Designing a minibinder against adenylate kinase

The target is adenylate kinase: MRIILIGPPGAGKGTQCERLVNFLRVPHLSTGEMLRAAIAQKTTEGKEASSYMEAGQLVPDQLVLGLVTRRLKGQDCRRGCLLDGFPRTINQAEMLDDLLERQAMSVDGVIELSVPQEELVRRMLARKREDDSPEVFARRIESFERQTAPLLEYYELQGKLRTVNGLGSADDIFERVRQAIRAFRRAKR

The starting binder is: QEEEEIDEDLALFIDIFERALESASSEEEKPEIVKIAKEAAYYLFDDNDEAWEQFASELKRLAQ

The two are predicted to dock like this:
């Protein structure tokens, strides 16, 4: 199964990704990890990405897609993967769908972790003890929501989106994630 | 081991954005560089909320 996990800052996405990859027995494709590793190892893509950053410029979508494309060609991804941090925009989602279609593959489901903004801010503030800025956290959350709204609609119109309540313990949240996976398996049949 | 890798990544990216800020032609360029750095952090550290928070704190310090 090829699953996309989407969640705002502070939602506990990392914990759910760990549990979900163990449950599905698929590779975890973290774009953050891939991009950081490429830059640290000074690969061709890493050098290109760091050049954009050093020039105060955005990393282009095509560069990020290049990293994801190469990782998806790995033999360990033949039976599926968990995509984390990509796609983040409708443009990236369309590019991913085109890539997968050429290989007779598709995204099987998209899970959104839903947490109220007030709860996300509270969680972030509880972890910090020094220089704390609720407005910075709120703006990060608002930016995430603004960027992801078209993306969520894109997959919802395909019948591939399930929204999971991200309130409660990590175990309670993962039970809801597991139920979403079961729903995707039934729909895939 | 994962914690050590994240700390090394934080130091690397703080250095990258410090150089970007130092290369600014004027104080007027710095807000745009900070904006770009925040978007890069969104890509770089969205899998680790604690790392993102540490990066954002350092970015605020560098921009002062």
């Amino acid at each position: 199964m090829r699953i996309i996990l989407i969640g705002p800052p502070g939602a506990g996405k990392g914990t759910q990704c760990e549990r979900l990859v163990n449950f599905l027995r698929v590779p975890h494709l973290s774009t953050g990890e891939m991009l950081r590793a490429a830059i640290a190892q000074k690969t061709t893509e890493g050098k290109e990405a760091s050049s954009y950053m050093e020039a105060g410029q955005l990393v282009p979508d095509q560069l990020v897609l290049g990293l994801v494309t190469r990782r998806l060609k790995g033999q360990d991804c033949r039976r599926g993967c968990l995509l984390d941090g990509f796609p983040r925009t409708i443009n990236q989602a369309e590019m991913l769908d085109d890539l997968l279609e050429r290989q007779a593959m598709s995204v099987d489901g998209v899970i959104e972790l839903s947490v109220p903004q007030e709860e996300l801010v509270r969680r972030m503030l509880a972890r910090k003890r020094e220089d704390d800025s609720p407005e910075v956290f709120a703006r990060r959350i608002e930016s995430f929501e603004r960027q992801t709204a078209p993306l969520l609609e894109y997959y919802e119109l395909q019948g591939k989106l399930r929204t999971v309540n991200g309130l409660g313990s990590a175990d309670d949240i993962f039970e809801r994630v597991r139920q979403a996976i079961r729903a995707f398996r039934r729909a895939k049949r | 081991q994962e914690e050590e890798e994240i700390d090394e990544d934080l130091a690397l990216f703080i250095d990258i954005f410090e150089r970007a800020l130092e290369s600014a032609s004027s104080e007027e360029e710095k807000p745009e560089i900070v904006k770009i750095a925040k978007e890069a952090a969104y890509y770089l550290f969205d899998d680790n909320d604690e790392a993102w928070e540490q990066f954002a704190s350092e970015l605020k310090r560098l921009a002062q």

All structures and binding effects here are predicted by computer rather than measured.

Does the replacement I36N damage binding to the target? It doesn't; predicted binding improves. In the binder's second helix, Ile36 rests against the target loop of Gly56, Gln57 and Leu58. Asn36 keeps those contacts and adds a hydrogen bond to the Gly56 backbone, which a hydrocarbon side chain cannot make and which plausibly explains the gain. Binder Ile33 also reaches target Gly56. This candidate becomes the current lead.

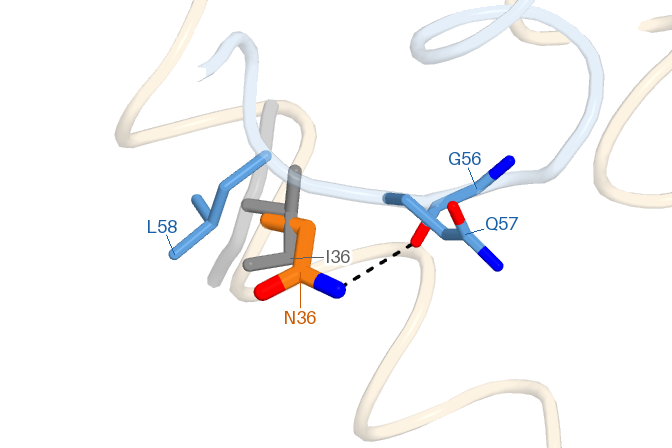
I36N beside target Gly56, Gln57 and Leu58, with the old side chain gray, the new one orange and target residues blue. Throughout, dashed lines are the polar contacts of just the one model drawn; the description keeps to bonds found in a majority of the models.

Does the D47V variant bind more tightly than the current lead? No, it is predicted to bind less tightly. Asp47, in a binder loop, hydrogen-bonds to target Ser30 and forms a salt bridge with target Arg36, despite the nearby negative charge of target Glu33. Valine can make neither bond, though the variant cannot be placed reliably, so this explanation is tentative. Asp47 stays.

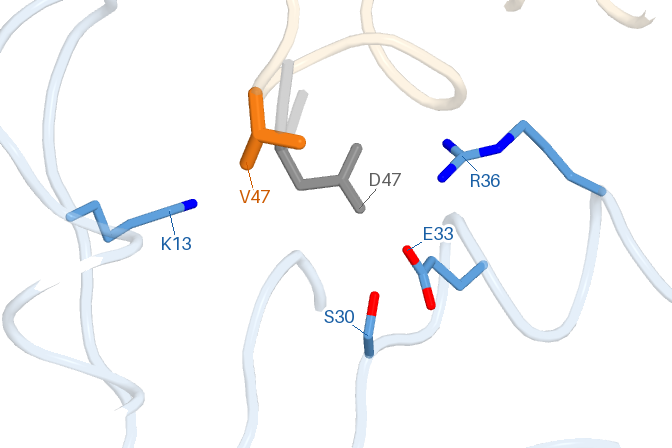
D47V with target Lys13, Ser30, Glu33 and Arg36.

Is A40R expected to enhance or reduce affinity? It is expected to reduce it greatly. Ala40, in the binder's second helix, only grazes target Met53. With arginine, no dependable bound arrangement emerges. A long, charged side chain may simply not fit here, and the candidate is dropped.

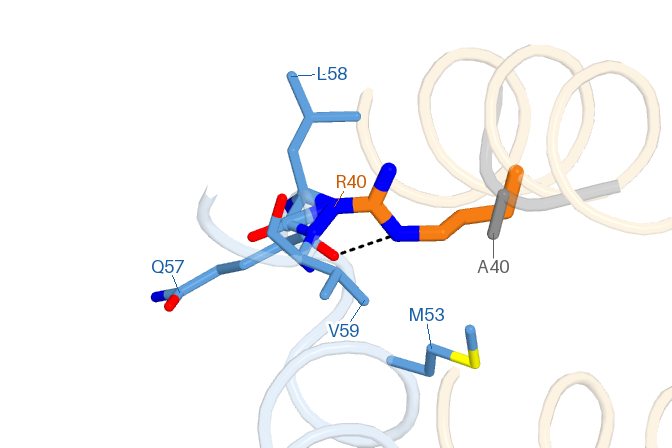
A40R with target Met53, Gln57, Leu58 and Val59.

Would Y43M be worth keeping? Yes, modelled binding improves with it. Tyr43, also in the binder's second helix, lies against target Val64 and Arg88, whereas Met43 settles against target Leu35 and Val59. An aliphatic side chain seems to suit this hydrophobic patch better than a bulky, hydroxyl-tipped ring. Although binder Tyr42 loses contact with target Arg88, Y43M joins the current lead.

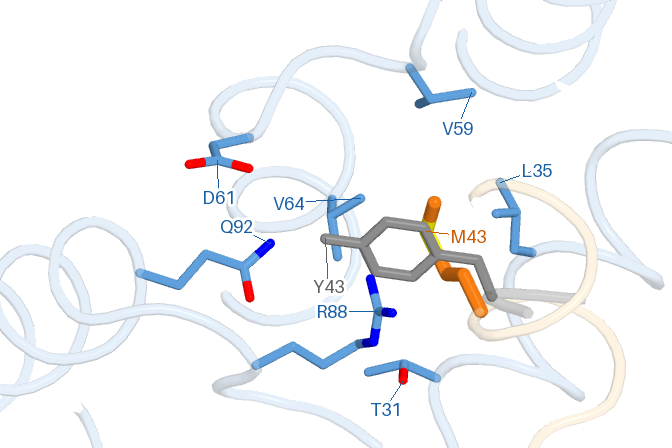
Y43M among target Leu35, Val59, Val64 and Arg88.

What is the expected outcome of F13H relative to the current lead? Binding is likely impaired. Phe13, in the binder's first helix, touches target Arg36, Ile39 and Met53, and histidine loses the Arg36 contact. Its smaller, more polar ring is probably a poorer match for this largely nonpolar surface, so Phe13 remains.

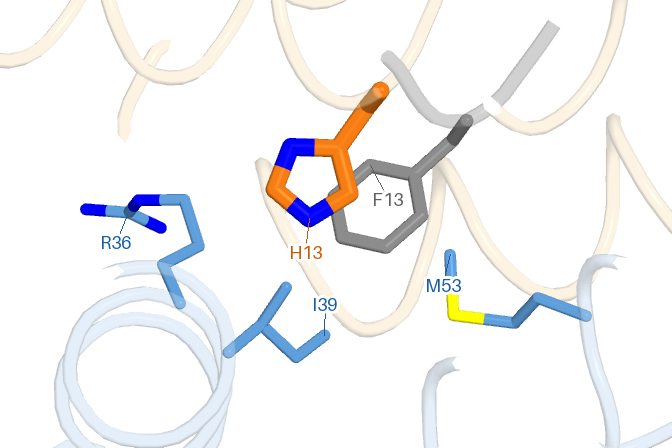
F13H with target Arg36, Ile39 and Met53.

Does F17Y harm binding? It doesn't; predicted binding is stable. Either ring at this first-helix position of the binder leans on target Met53, suggesting that the added hydroxyl matters little. Elsewhere a hydrogen bond is gained and a salt bridge lost. The current lead is unchanged.

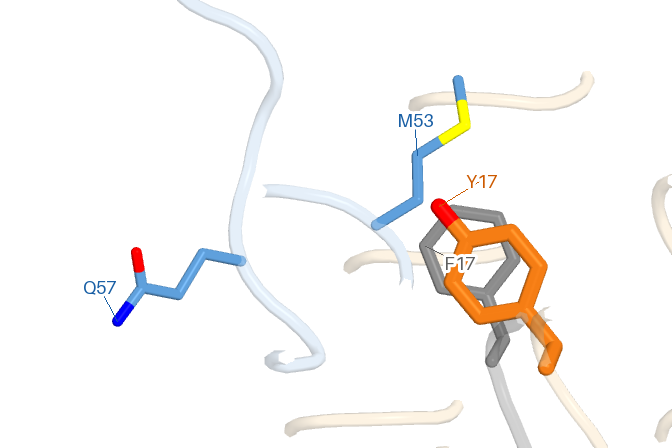
F17Y with target Met53 and Gln57.

Does the D49L variant hold the target more tightly? No, about as tightly, by prediction. Asp49, in the binder's third helix, touches target Pro9, hydrogen-bonds to the target's Gly10 backbone and forms salt bridges with its Arg127 and Arg140. Leucine instead lies against target Met124 and Arg127. Nonpolar contact may offset the lost polar bonds, but the replacement is not adopted.

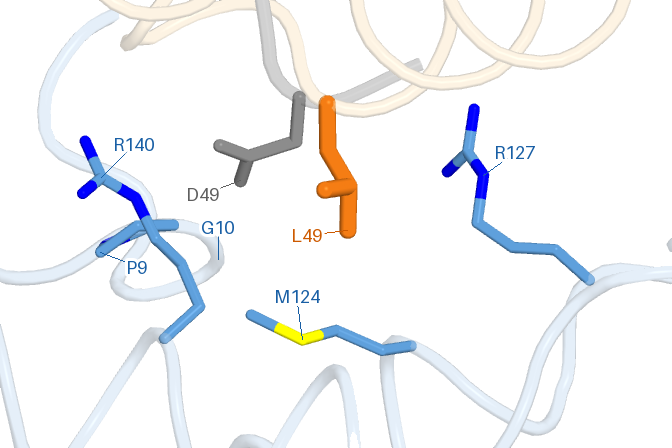
D49L with target Pro9, Gly10, Met124, Arg127 and Arg140.

Should M43I raise or lower affinity? It is expected to do neither. Binder Met43 contacts target Leu35 and Val59, while the shorter, branched isoleucine reaches only Leu35. Aliphatic character appears to matter more here than exact shape. Met43 stays.

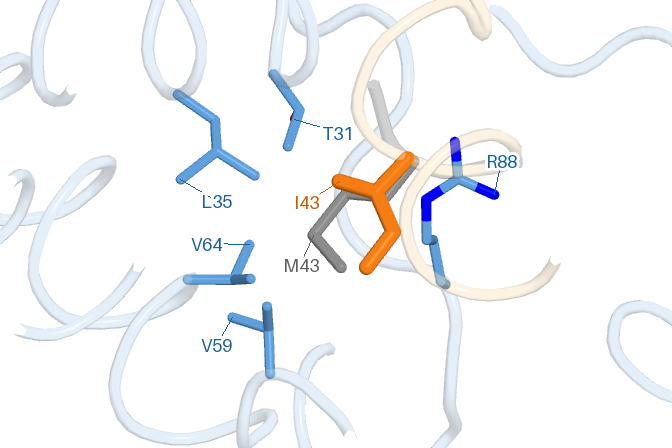
M43I among target Leu35, Val59, Val64 and Arg88.

If A40N were adopted, would it be worth keeping? Yes, computed binding improves. Where binder Ala40 only brushes target Met53, Asn40 hydrogen-bonds to the backbone of target Gln57 and Val59 and rests on Leu58 between them. A compact, neutral amide apparently reaches loop atoms that alanine cannot, without arginine's bulk or charge. Despite some losses elsewhere, including binder Phe17's contact with target Met53, this becomes the current lead.

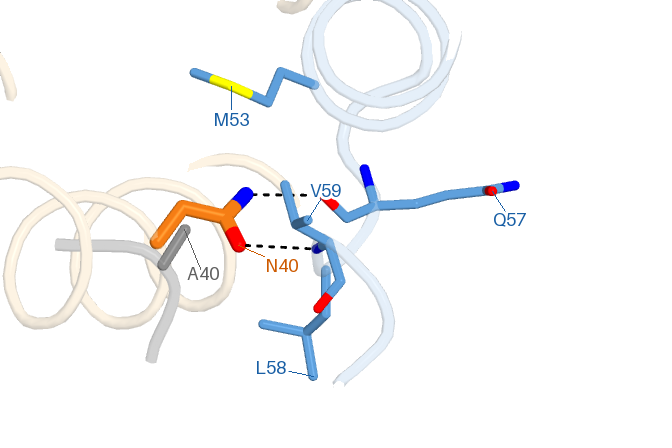
A40N with target Met53, Gln57, Leu58 and Val59.

How is I33V expected to compare with the current lead? Binding is likely impaired. Both side chains at this second-helix position of the binder touch target Gly56, so the local contact does not explain the result. The binder shifts, however: its Asp9 loses the salt bridge to target Arg36, and its Phe13 leaves target Met53. These losses may outweigh the contacts gained elsewhere. Ile33 is retained.

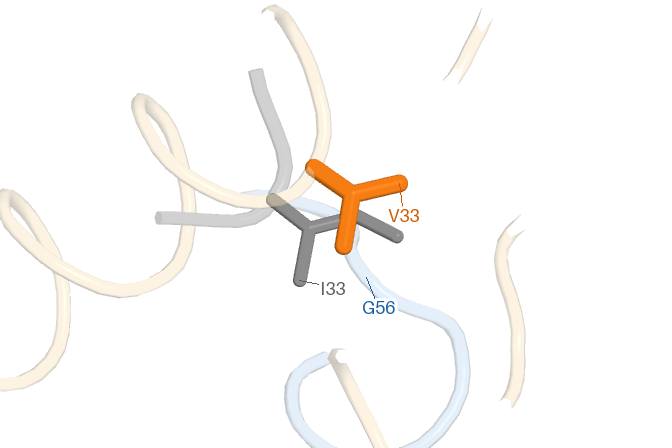
I33V beside target Gly56, with the old binder superimposed on the new pose.

Do Q1S, Y42D and W52H together damage binding? They don't; predicted binding improves. Binder position 1 has no lasting target contact with either residue, and His52 in the third helix lies against target Arg140 as tryptophan does. In the second helix, Asp42 exchanges tyrosine's contact with target Pro9 for a salt bridge to target Arg139 and a backbone hydrogen bond to target Arg88. An acid plausibly suits these arginine-rich surroundings, but no replacement can be credited alone. All three enter the current lead.

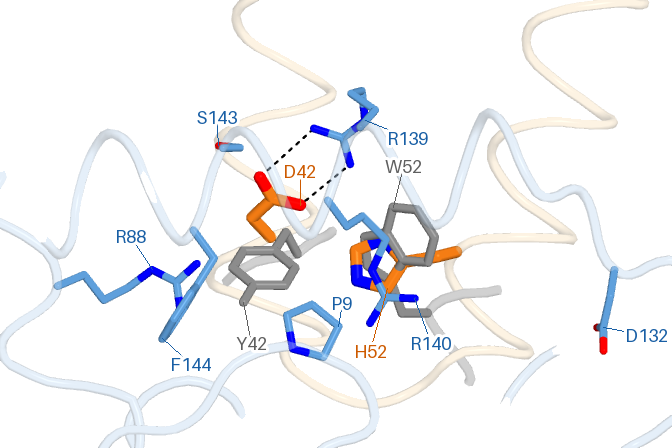
Y42D and W52H with target Pro9, Arg88, Arg139 and Arg140.

Does a candidate with R19P, A20L and N36A bind more tightly? No, it is predicted to bind far less tightly. In the binder's first helix, Pro19 forfeits arginine's salt bridge to target Glu54, while Leu20 touches that glutamate just as alanine does. Binder Ala36 contacts target Gly56 but loses the hydrogen bond to it, along with the contacts to Gln57 and Leu58 beside it. Proline may also distort the helix. These effects cannot be separated, and none of the replacements is kept.

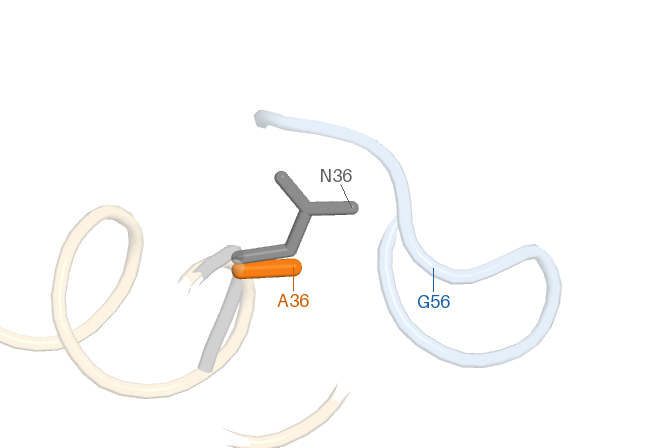
N36A beside target Gly56, with the old binder superimposed on the new pose.

Is E50D expected to strengthen or weaken binding? Neither, according to the prediction. Both acids at this third-helix position of the binder pair with target Arg129, so the shorter reach seems sufficient. Glu50 stays.

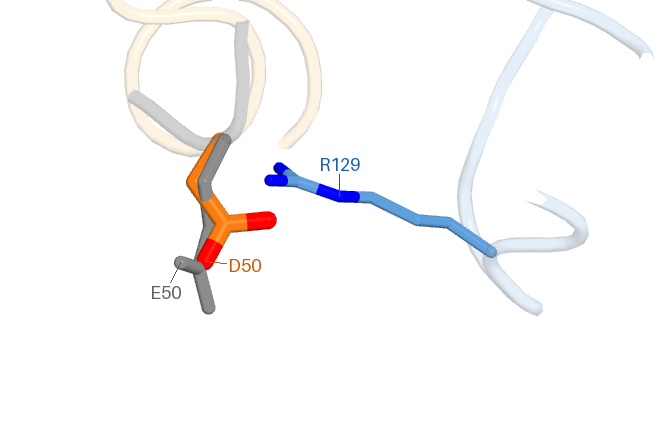
E50D with target Arg129.

Would D49L be worth keeping in the current lead as it now stands? Not especially; modelled binding barely changes. Binder Asp49's salt bridges to target Arg127 and Arg140 give way to leucine's contacts with target Arg127 and Phe137. Trading charge pairing for packing again looks roughly even, and Asp49 remains.

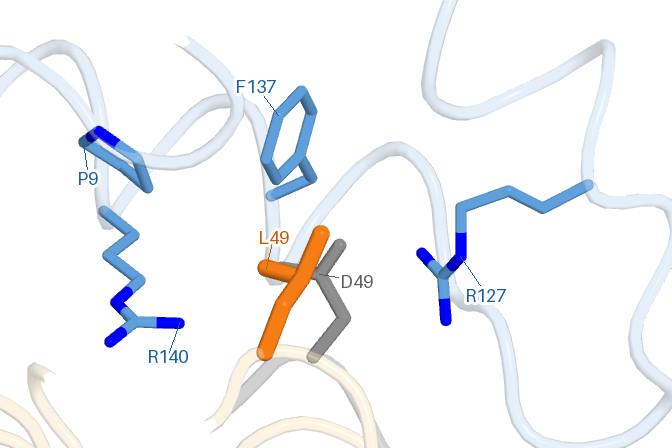
D49L with target Pro9, Arg127, Phe137 and Arg140.

What binding outcome is expected from I16L? It is likely comparable to the current lead. Ile16, in the binder's first helix, sits against target Met53 and Glu54. Leucine, similar in size and hydrophobicity, keeps both contacts and adds target Ser50 without evident benefit. It is not carried forward.

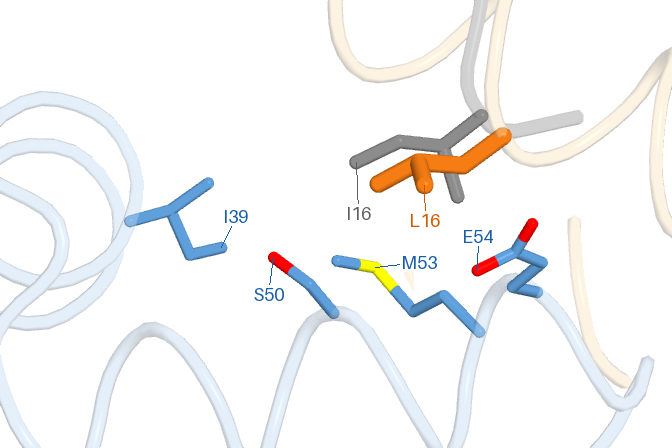
I16L with target Ile39, Ser50, Met53 and Glu54.

Does D49E hurt binding? It doesn't; computed binding holds steady. Binder Glu49 keeps aspartate's salt bridge to target Arg140 and swaps the one to target Arg127 for packing against that residue and target Phe137. The position seems tolerant of different side chains, and the current lead stands.

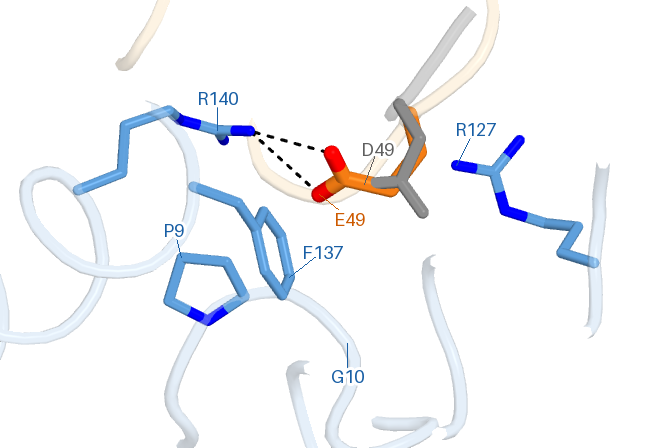
D49E with target Pro9, Gly10, Arg127, Phe137 and Arg140.

The best design overall carries Q1S, I36N, A40N, Y42D, Y43M and W52H. It is predicted to bind far better than the start, with a confidently modelled interface.

Its sequence is: SEEEEIDEDLALFIDIFERALESASSEEEKPEIVKNAKENADMLFDDNDEAHEQFASELKRLAQ

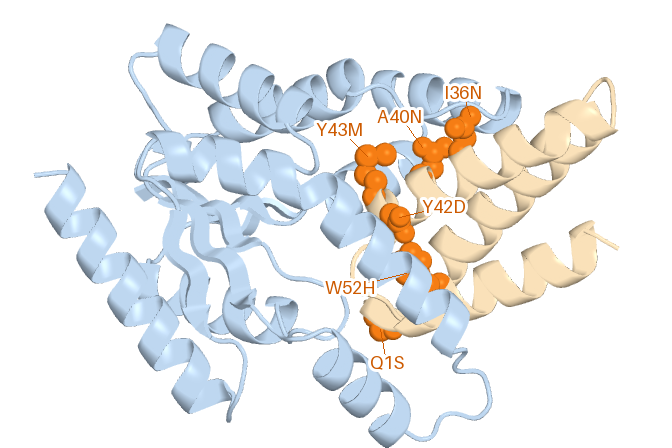
The whole final complex, with the target pale blue, the binder pale orange and side chains that differ from the start as orange spheres.

Against this target, the predictions favor a binder anchored by its second helix. Asparagines at binder positions 36 and 40 hydrogen-bond to the target backbone between Gly56 and Val59, while an aliphatic residue at position 43, methionine or isoleucine, meets the patch around target Leu35. Isoleucine is preferred to valine at position 33. In the binder's first helix, Phe13 and either isoleucine or leucine at position 16 cover target Met53, flanked by salt bridges from Asp9 to target Arg36 and from Arg19 to target Glu54.

The favored design also meets the target's basic residues with acids at binder positions 42, 46, 49 and 50, although leucine serves about as well at 49. The predictions argue against arginine at binder position 40, histidine at 13 and valine at 47, even though Asp47 shows no steady contact in the final complex. They also strongly disfavor the combination of R19P, A20L and N36A, which puts proline in a helix and removes polar bonds to the target.